The target is a YopX family protein from Campylobacter.

Target sequence: MREIKFRAWLESLQVMVFVHKIEFLDGRNYKIFFKNLQNGEYIDCALAPSSLISRSSAKGDRFVLMQYTGEVDQNGIEICEGDVVISYDTDALPGDEGIIVFQEGALGFLSDEKEFFPFTDTPAGSMDIVGNIHKNPGFLLEKKNERN

Starting nanobody, numbered sequentially along the chain: QVQLQESGGGLVQAGGSLRLSCAASGRTESLKAIGWFRQAPGKEREFVAAIYLYFGHPKYVDSVKGRFTISRDNSKNTVYLEMNSLKPEDTAVYYCGAPAYGSGGRRTRGEIDYWGQGTQVTVSS

Here is the predicted structure of the unmutated complex.
């Protein structure tokens, strides 16, 4: 059974946090819970999506919720949506840079050339995590400029 | 187009060190990785190390791990291979190589589109 785990990129704070609880309220309303560092002390915090704020005690913010894939890279590091990886799927060296996405009904590797390979085609164990698109936003901007 | 030029080869005693350089020129903005390869007399060219230029992430063949270090300068146009604890079996012509990107399609093979001319490394016992 795949372990269910999340992280979130907090837009206002520009920080990645581990989500330890999600509270579903009604319909599409929910809030995430995480620890955040304040004055040298970790404080339990809750946020709701800014587009779904409903007179709750949670503050609204823009954040990106990302699910861990249940796969690990070749170093045993857990892979999450939005991770930037190098894939060595074939014996080809050097390998290919790309990102981990949910696309076409599956989690997998999206190459720089925009070709998608689900994990069934490109095993996670053949990958190295090198960053993520939120902490490393220049990765996506540099690639866009090179294509056009 | 991209031109690659190696330098820094030479003769060294076993246990010694050398630093190779690979300078890239031309349309280098499309380069995403630069690798080092070597070919000993009578043997096939083999992968040694590569660096992925955006993140600076290195990859090494097992036989050189802990002895060789690949790095890049801030411009990402020069890549270095620091070779320590050299052994006679490291004797080879060392080439730098880079794949071309931007042609579309799947890059799932070790295709190198740009090669340097090579630099000789000789390790005496």
């Amino acid at each position: 059974m795949r372990e269910i785990k999340f992280r979130a990129w907090l837009e206002s704070l520009q920080v990645m946090v581990f989500v330890h609880k999600i509270e579903f309220l009604d319909g599409r309303n929910y809030k995430i819970f995480f620890k955040n560092l304040q004055n040298g002390e970790y404080i339990d915090c809750a946020l709701a999506p800014s587009s779904l704020i409903s007179r709750s005690s949670a503050k609204g913010d823009r954040f990106v919720l990302m699910q861990y894939t249940g796969e690990v890279d070749q170093n045993g590091i857990e892979i999450c949506e939005g991770d930037v990886v190098i894939s060595y799927d074939t014996d080809a060296l050097p390998g290919d840079e790309g990102i981990i996405v949910f696309q076409e009904g599956a989690l997998g590797f999206l190459s720089d050339e925009k070709e998608f390979f689900p994990f069934t085609d490109t095993p996670a164990g053949s990958m190295d995590i090198v960053g993520n698109i939120h902490k490393n936003p220049g990765f996506l901007l540099e690639k866009k400029n090179e294509r056009n | 187009q991209v031109q690659l030029q190696e330098s820094g080869g030479g003769l060294v005693q076993a246990g010694g060190s050398l630093r190779l350089s690979c300078a890239a020129s031309g349309r280098t903005e499309s380069l995403k990785a630069i690798g080092w390869f070597r070919q000993a007399p009578g043997k096939e060219r083999e992968f040694v190390a590569a660096i992925y230029l955006y993140f600076g992430h290195p990859k090494y063949v097992d036989s050189v791990k802990g002895r060789f270090t690949i790095s890049r300068d801030n411009s990402k146009n020069t890549v270095y291979l620091e070779m320590n604890s050299l052994k006679p079996e490291d004797t080879a012509v060392y080439y730098c190589g880079a794949p071309a990107y931007g042609s579309g399609g799947r890059r799932t093979r070790g295709e190198i589109d740009y090669w340097g001319q090579g630099t000789q490394v000789t390790v005496s016992s």

None of these binders has been made or tested, so every structure and binding effect below is a prediction.

The first variant changes the binder's tyrosine 54 to leucine and glycine 105 to serine. Tyr54, in CDR2, rests against the target's helical Gly138, Phe139 and Glu142 and hydrogen bonds to the Phe139 backbone, while Gly105, in CDR3, only grazes target Glu113. The pair is predicted to be strongly deleterious, and no reliable pose emerges. Leucine lacks both the ring and the hydroxyl, a plausible cause, though the serine may contribute.

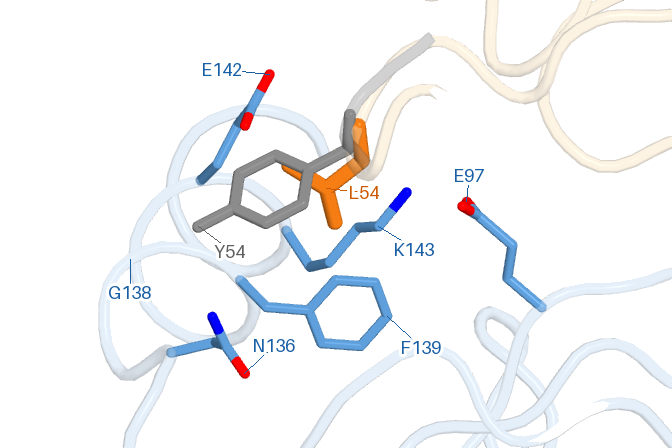
Tyrosine 54 to leucine, laid onto the earlier pose near target Gly138, Phe139 and Glu142, with the old side chain gray, the new one orange and target residues blue. Here and below, any dashes link polar atoms that lie close in one sampled model; the discussion ignores those that don't recur across predictions.

Next, the binder's tyrosine 52 goes to tryptophan. This CDR2 tyrosine lies against target Ile86, Pro94 and Gly95 and hydrogen bonds to the Gly95 backbone. The variant is predicted to bind better and becomes the running best. Trp52 keeps those neighbors, reaches Asp96 and Glu97, and hydrogen bonds to the Pro94 backbone instead. Binder Ala50 also meets Pro94, while His57 leaves Ile86. The larger ring probably covers this loop more fully while still offering a hydrogen bond donor.

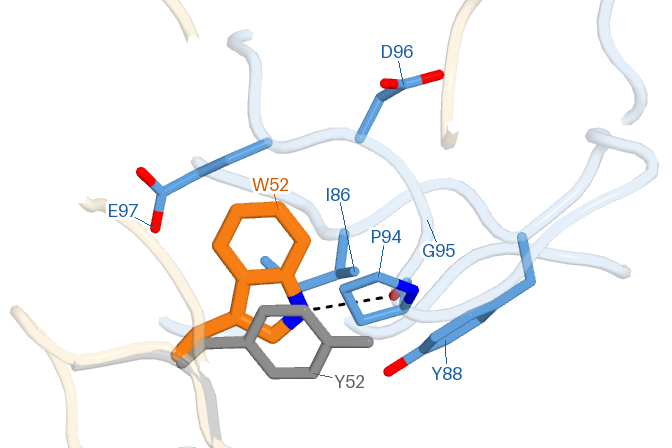
Tyrosine 52 to tryptophan, with target Ile86, Pro94, Gly95, Asp96 and Glu97.

With Trp52 in place, a CDR3 variant changes tyrosine 101 to arginine and glycine 110 to phenylalanine. Tyr101 brushes target Asp112, and Gly110 skims the target loop from Ala92 to Asp96. Predicted binding is worse. Arg101 forms a salt bridge with Asp112 and Phe110 settles against Gly95 and Asp96, but binder Arg109 stops packing against Asp96. The phenyl ring may crowd its neighbor, although either change could be responsible.

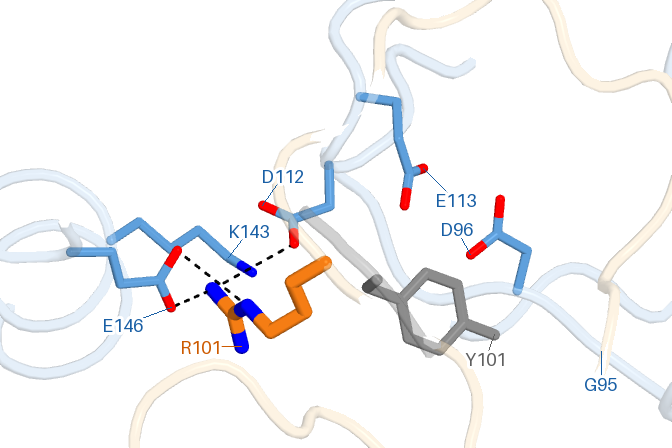
Tyrosine 101 to arginine, with target Asp112, Glu113, Lys143 and Glu146.

The binder's alanine 50, which touches target Pro94 from CDR2, is then changed to tyrosine. This is predicted to be deleterious. Tyr50 finds no partner beyond Pro94, binder His57 returns to Ile86, and binder Arg109 loses a salt bridge to target Asp89. A methyl group may be about all that fits comfortably beside the proline.

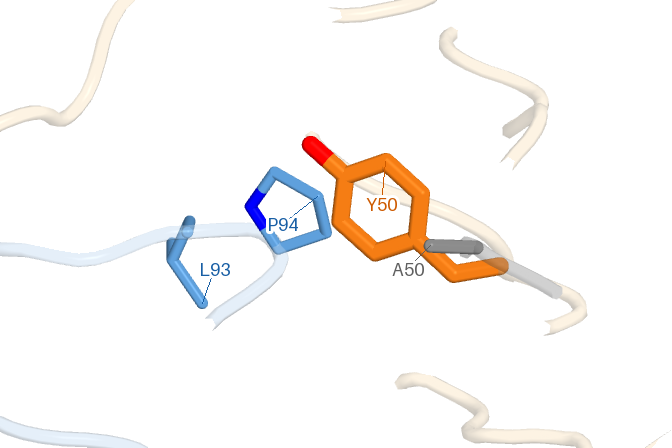
Alanine 50 to tyrosine, with target Leu93 and Pro94.

Another variant changes arginine 109 to phenylalanine in CDR3. In the running best, the arginine forms salt bridges with target Asp89 and Asp96 and lies against Asp96 and Phe117. The model has this variant binding worse. The new ring contacts Asp96, Phe117 and the target's own Phe109, but cannot pair with a carboxylate. Aromatic packing seems a poor trade for a positive charge in such acidic surroundings.

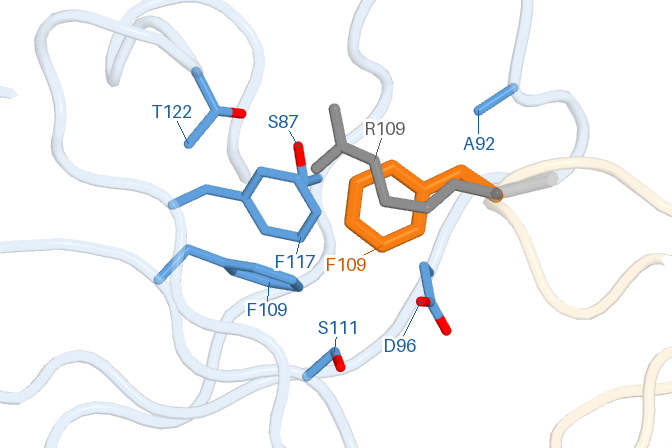
Arginine 109 to phenylalanine, with target Asp96, Phe109 and Phe117.

The binder's tyrosine 54 to phenylalanine comes together with glycine 110 to leucine. Tyr54 sits on the target helix with its hydrogen bond to Phe139, and Gly110 lightly touches the Ala92 to Asp96 loop. The combination is predicted to bind worse. Phe54 keeps the helix packing without the hydrogen bond. Leu110 meets target Leu93, while binder Arg109 loses its Asp89 salt bridge and its packing on Asp96. The missing hydroxyl and the disturbed arginine are both reasonable suspects.

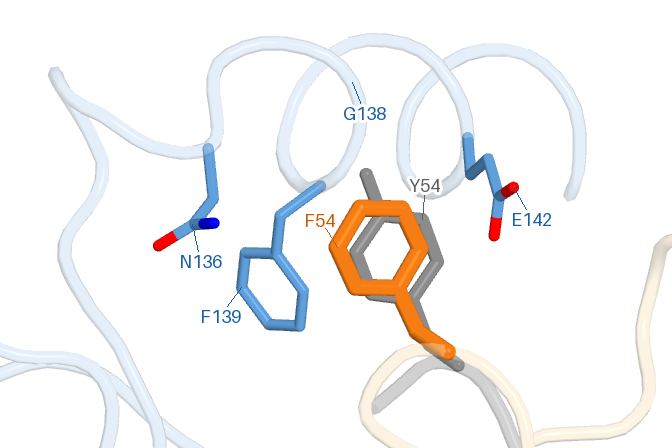
Tyrosine 54 to phenylalanine, with target Asn136, Gly138, Phe139 and Glu142.

The following variant changes the binder's tyrosine 54 to arginine and isoleucine 112 to tyrosine. Tyr54 covers target Gly138, Phe139 and Glu142, whereas Ile112, in CDR3, makes only glancing contact with Leu93 and Pro94. Predicted binding is far worse, with no dependable pose. Arginine might seem a match for Glu142, but all three variants lacking Tyr54 do poorly. That suggests the tyrosine matters, with the caveat that each carries a second change.

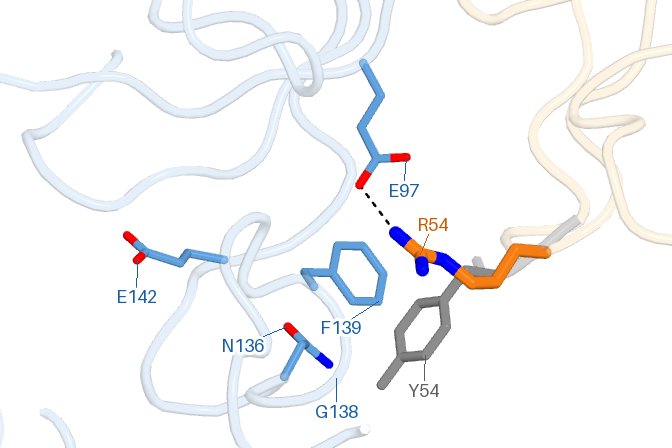
Tyrosine 54 to arginine, with target Glu97, Gly138, Phe139 and Glu142.

In CDR2, phenylalanine 55 goes to tryptophan and histidine 57 to tyrosine. Phe55 occupies a largely hydrophobic patch of target Val84, Val130, Gly131, Asn136 and Phe139. His57 lies against Asp128 and Val130 and hydrogen bonds to Asp128. The changes are predicted to be neutral, so the running best stays. Both new rings keep the old contacts, and Trp55 adds a hydrogen bond to Glu97. Elsewhere, binder Lys32 pairs with Glu97 and the Ser103 backbone bonds to Glu113, while Arg109 loses Asp89. These sites appear to accept larger aromatics without a net gain.

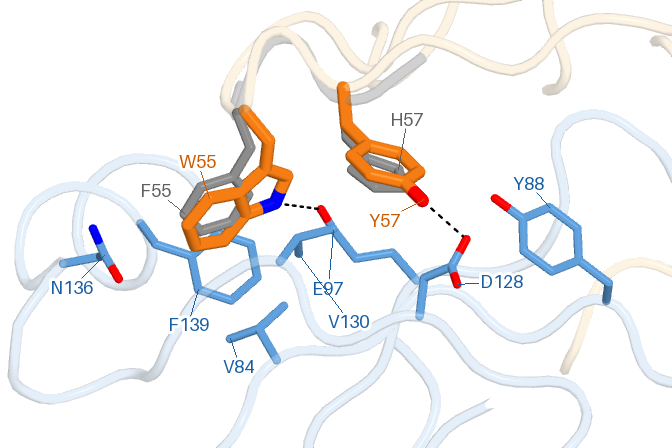
Phenylalanine 55 to tryptophan and histidine 57 to tyrosine, with target Val84, Glu97, Asp128, Val130 and Phe139.

The binder's glycine 110, at the edge of the target's Ala92 to Asp96 loop, is now changed to arginine on its own. Predicted binding is about the same. Arg110 leans on target Asp91 without forming a salt bridge, and binder Arg109 loses its bridge to Asp89. There is evidently room for a long, flexible side chain, but the extra charge seems to buy nothing.

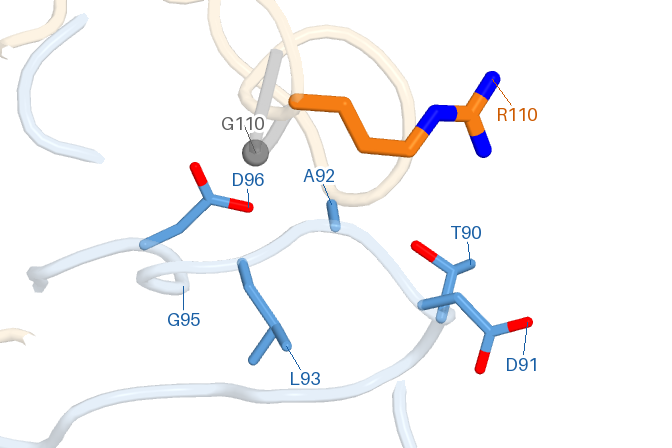
Glycine 110 to arginine, with target Thr90, Asp91, Ala92 and Leu93.

Also in CDR3, arginine 106 goes to valine. In the running best this arginine has only a faint contact with target Glu115. The change is predicted to be strongly deleterious. Val106 makes no lasting contact with the target, while binder Arg107 gains a salt bridge to Asp96. These contacts do not explain so large a loss. Arg106 does pair with Glu115 in the starting design, so its charge may help, or the branched valine may alter the loop's shape.

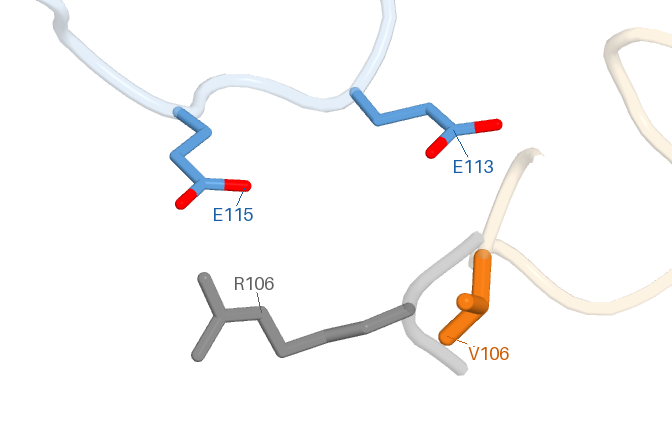
Arginine 106 to valine, with target Glu113 and Glu115.

Alanine 50 to isoleucine is then combined with phenylalanine 55 to threonine, both in CDR2. Ala50 touches target Pro94, and Phe55 fills the patch around Val84, Val130 and Phe139. This variant is predicted to bind much worse and cannot be placed with confidence. A small polar threonine would leave much of that patch uncovered, and isoleucine may crowd Pro94, as tyrosine perhaps does. The two effects cannot be separated.

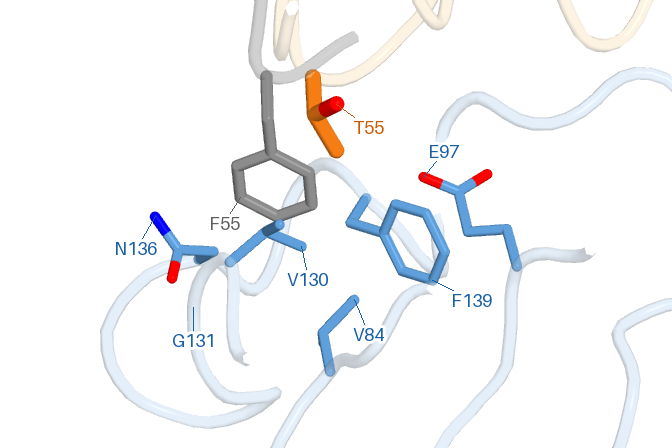
Phenylalanine 55 to threonine, with target Val84, Val130, Gly131, Asn136 and Phe139.

The next change is the binder's glycine 110 to proline, again at that loose contact with target Ala92 to Asp96. It is predicted to be neutral. Pro110 rests on Gly95, binder His57 regains Ile86, and binder Arg109 shifts toward Ala92, giving up its Asp89 bridge and its packing on Asp96. Glycine's flexibility therefore looks dispensable. Those same Arg109 losses are tolerated here, so they are unlikely to fully explain the variants with Phe110 or Leu110.

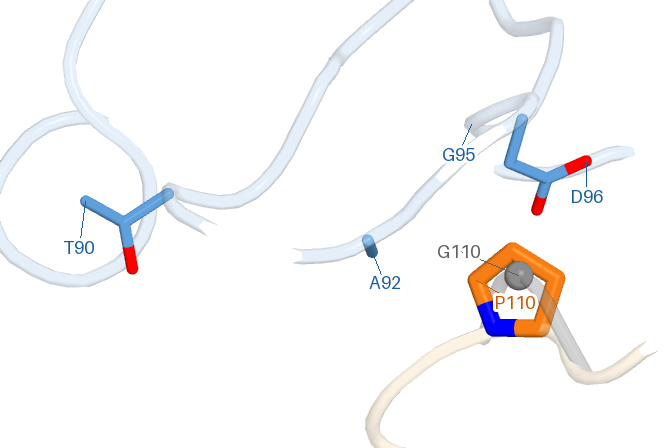
Glycine 110 to proline, with target Thr90, Ala92, Gly95 and Asp96.

In CDR1, lysine 32 goes to tyrosine. The lysine is only loosely in touch with target Glu97, Asp112 and Lys143. Binding is predicted to be far worse, and no trustworthy pose results. Such light contacts would hardly suggest this, but Lys32 pairs with nearby carboxylates in other models, including Asp112 and Glu146 in the starting design. A flexible cation probably suits this acidic region better than a bulky neutral ring.

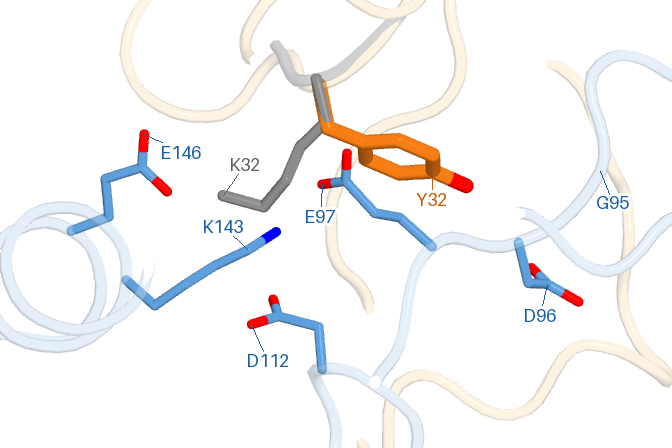
Lysine 32 to tyrosine, laid onto the earlier pose near target Asp96, Glu97, Asp112, Lys143 and Glu146.

Another pair changes the binder's tryptophan 52 to valine and proline 99 to leucine. Trp52 spans target Ile86 and Pro94 through Glu97, with a hydrogen bond to the Pro94 backbone, and Pro99 meets Pro94 from CDR3. The predicted effect is strongly deleterious. Val52 reaches only Ile86, and Leu99 just grazes Leu93 and Pro94. Both changes loosen the hold on Pro94, which likely accounts for the loss and fits the earlier gain from a larger ring at 52.

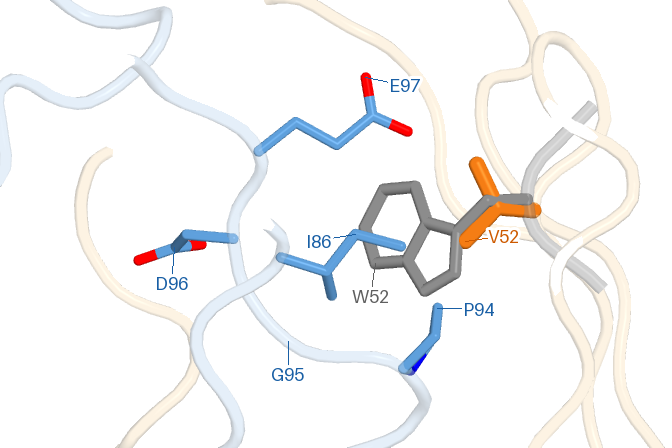
Tryptophan 52 to valine, with target Ile86, Pro94, Gly95, Asp96 and Glu97.

A further variant changes glycine 105 to threonine and glutamate 111 to aspartate in CDR3. Gly105 has no consistent target contact in the running best, and Glu111 brushes target Ala92. Together they are predicted to be beneficial, and this becomes the running best. Thr105 only grazes Glu113, and Asp111 has no stable target partner. Elsewhere, binder His57 gains a hydrogen bond to Tyr88 and the Gly102 backbone gains one to Asp112, while Arg109 loses its Asp89 salt bridge. The benefit may be indirect, through the shape of CDR3, and cannot be assigned to either change.

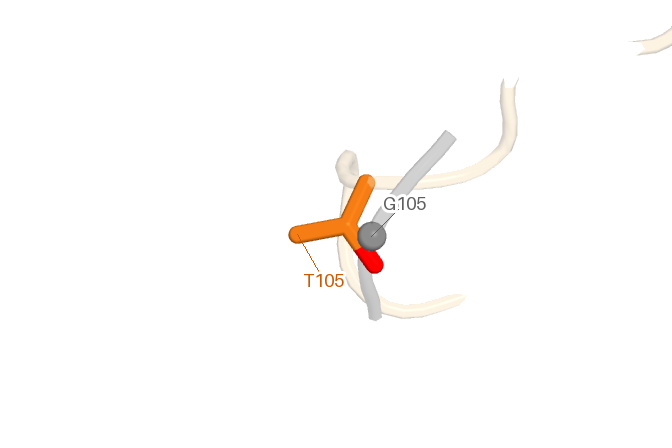
Glycine 105 to threonine, with no target residue close enough to be drawn.

The best design overall carries tyrosine 52 to tryptophan, glycine 105 to threonine and glutamate 111 to aspartate. It has a confidently modelled interface and is predicted to bind far better than the start.

Final sequence: QVQLQESGGGLVQAGGSLRLSCAASGRTESLKAIGWFRQAPGKEREFVAAIWLYFGHPKYVDSVKGRFTISRDNSKNTVYLEMNSLKPEDTAVYYCGAPAYGSGTRRTRGDIDYWGQGTQVTVSS

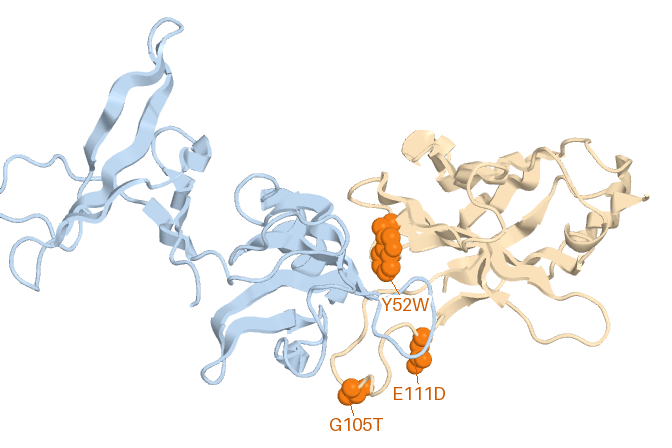
The whole final complex, with the target pale blue, the binder pale orange and the side chains that differ from the start as orange spheres.

The predictions favor a binder that covers this target with CDR2 aromatics. Tryptophan at 52 suits the target's Ile86 and Pro94 to Glu97, with a small Ala50 beside it and Phe47 and Ala50 both against Pro94. Tyrosine at 54 suits the helix around target Phe139, phenylalanine or tryptophan at 55 suits the Val84 and Val130 patch, and histidine or tyrosine at 57 can hydrogen bond to Asp128.

Around these rings, the predictions favor keeping the binder's positive charges: Lys32, which ends up paired with target Asp96 and Asp112, Arg109 near Asp96 and Phe117, and Arg106 despite its sparse contacts. Thr105 and Asp111 are favored as a pair, while position 110 accepts arginine or proline without benefit. The things to avoid are bulk at 50, uncharged replacements for those three cations and, on the evidence of paired changes, losing Tyr54 or shrinking the rings at 52 and 55.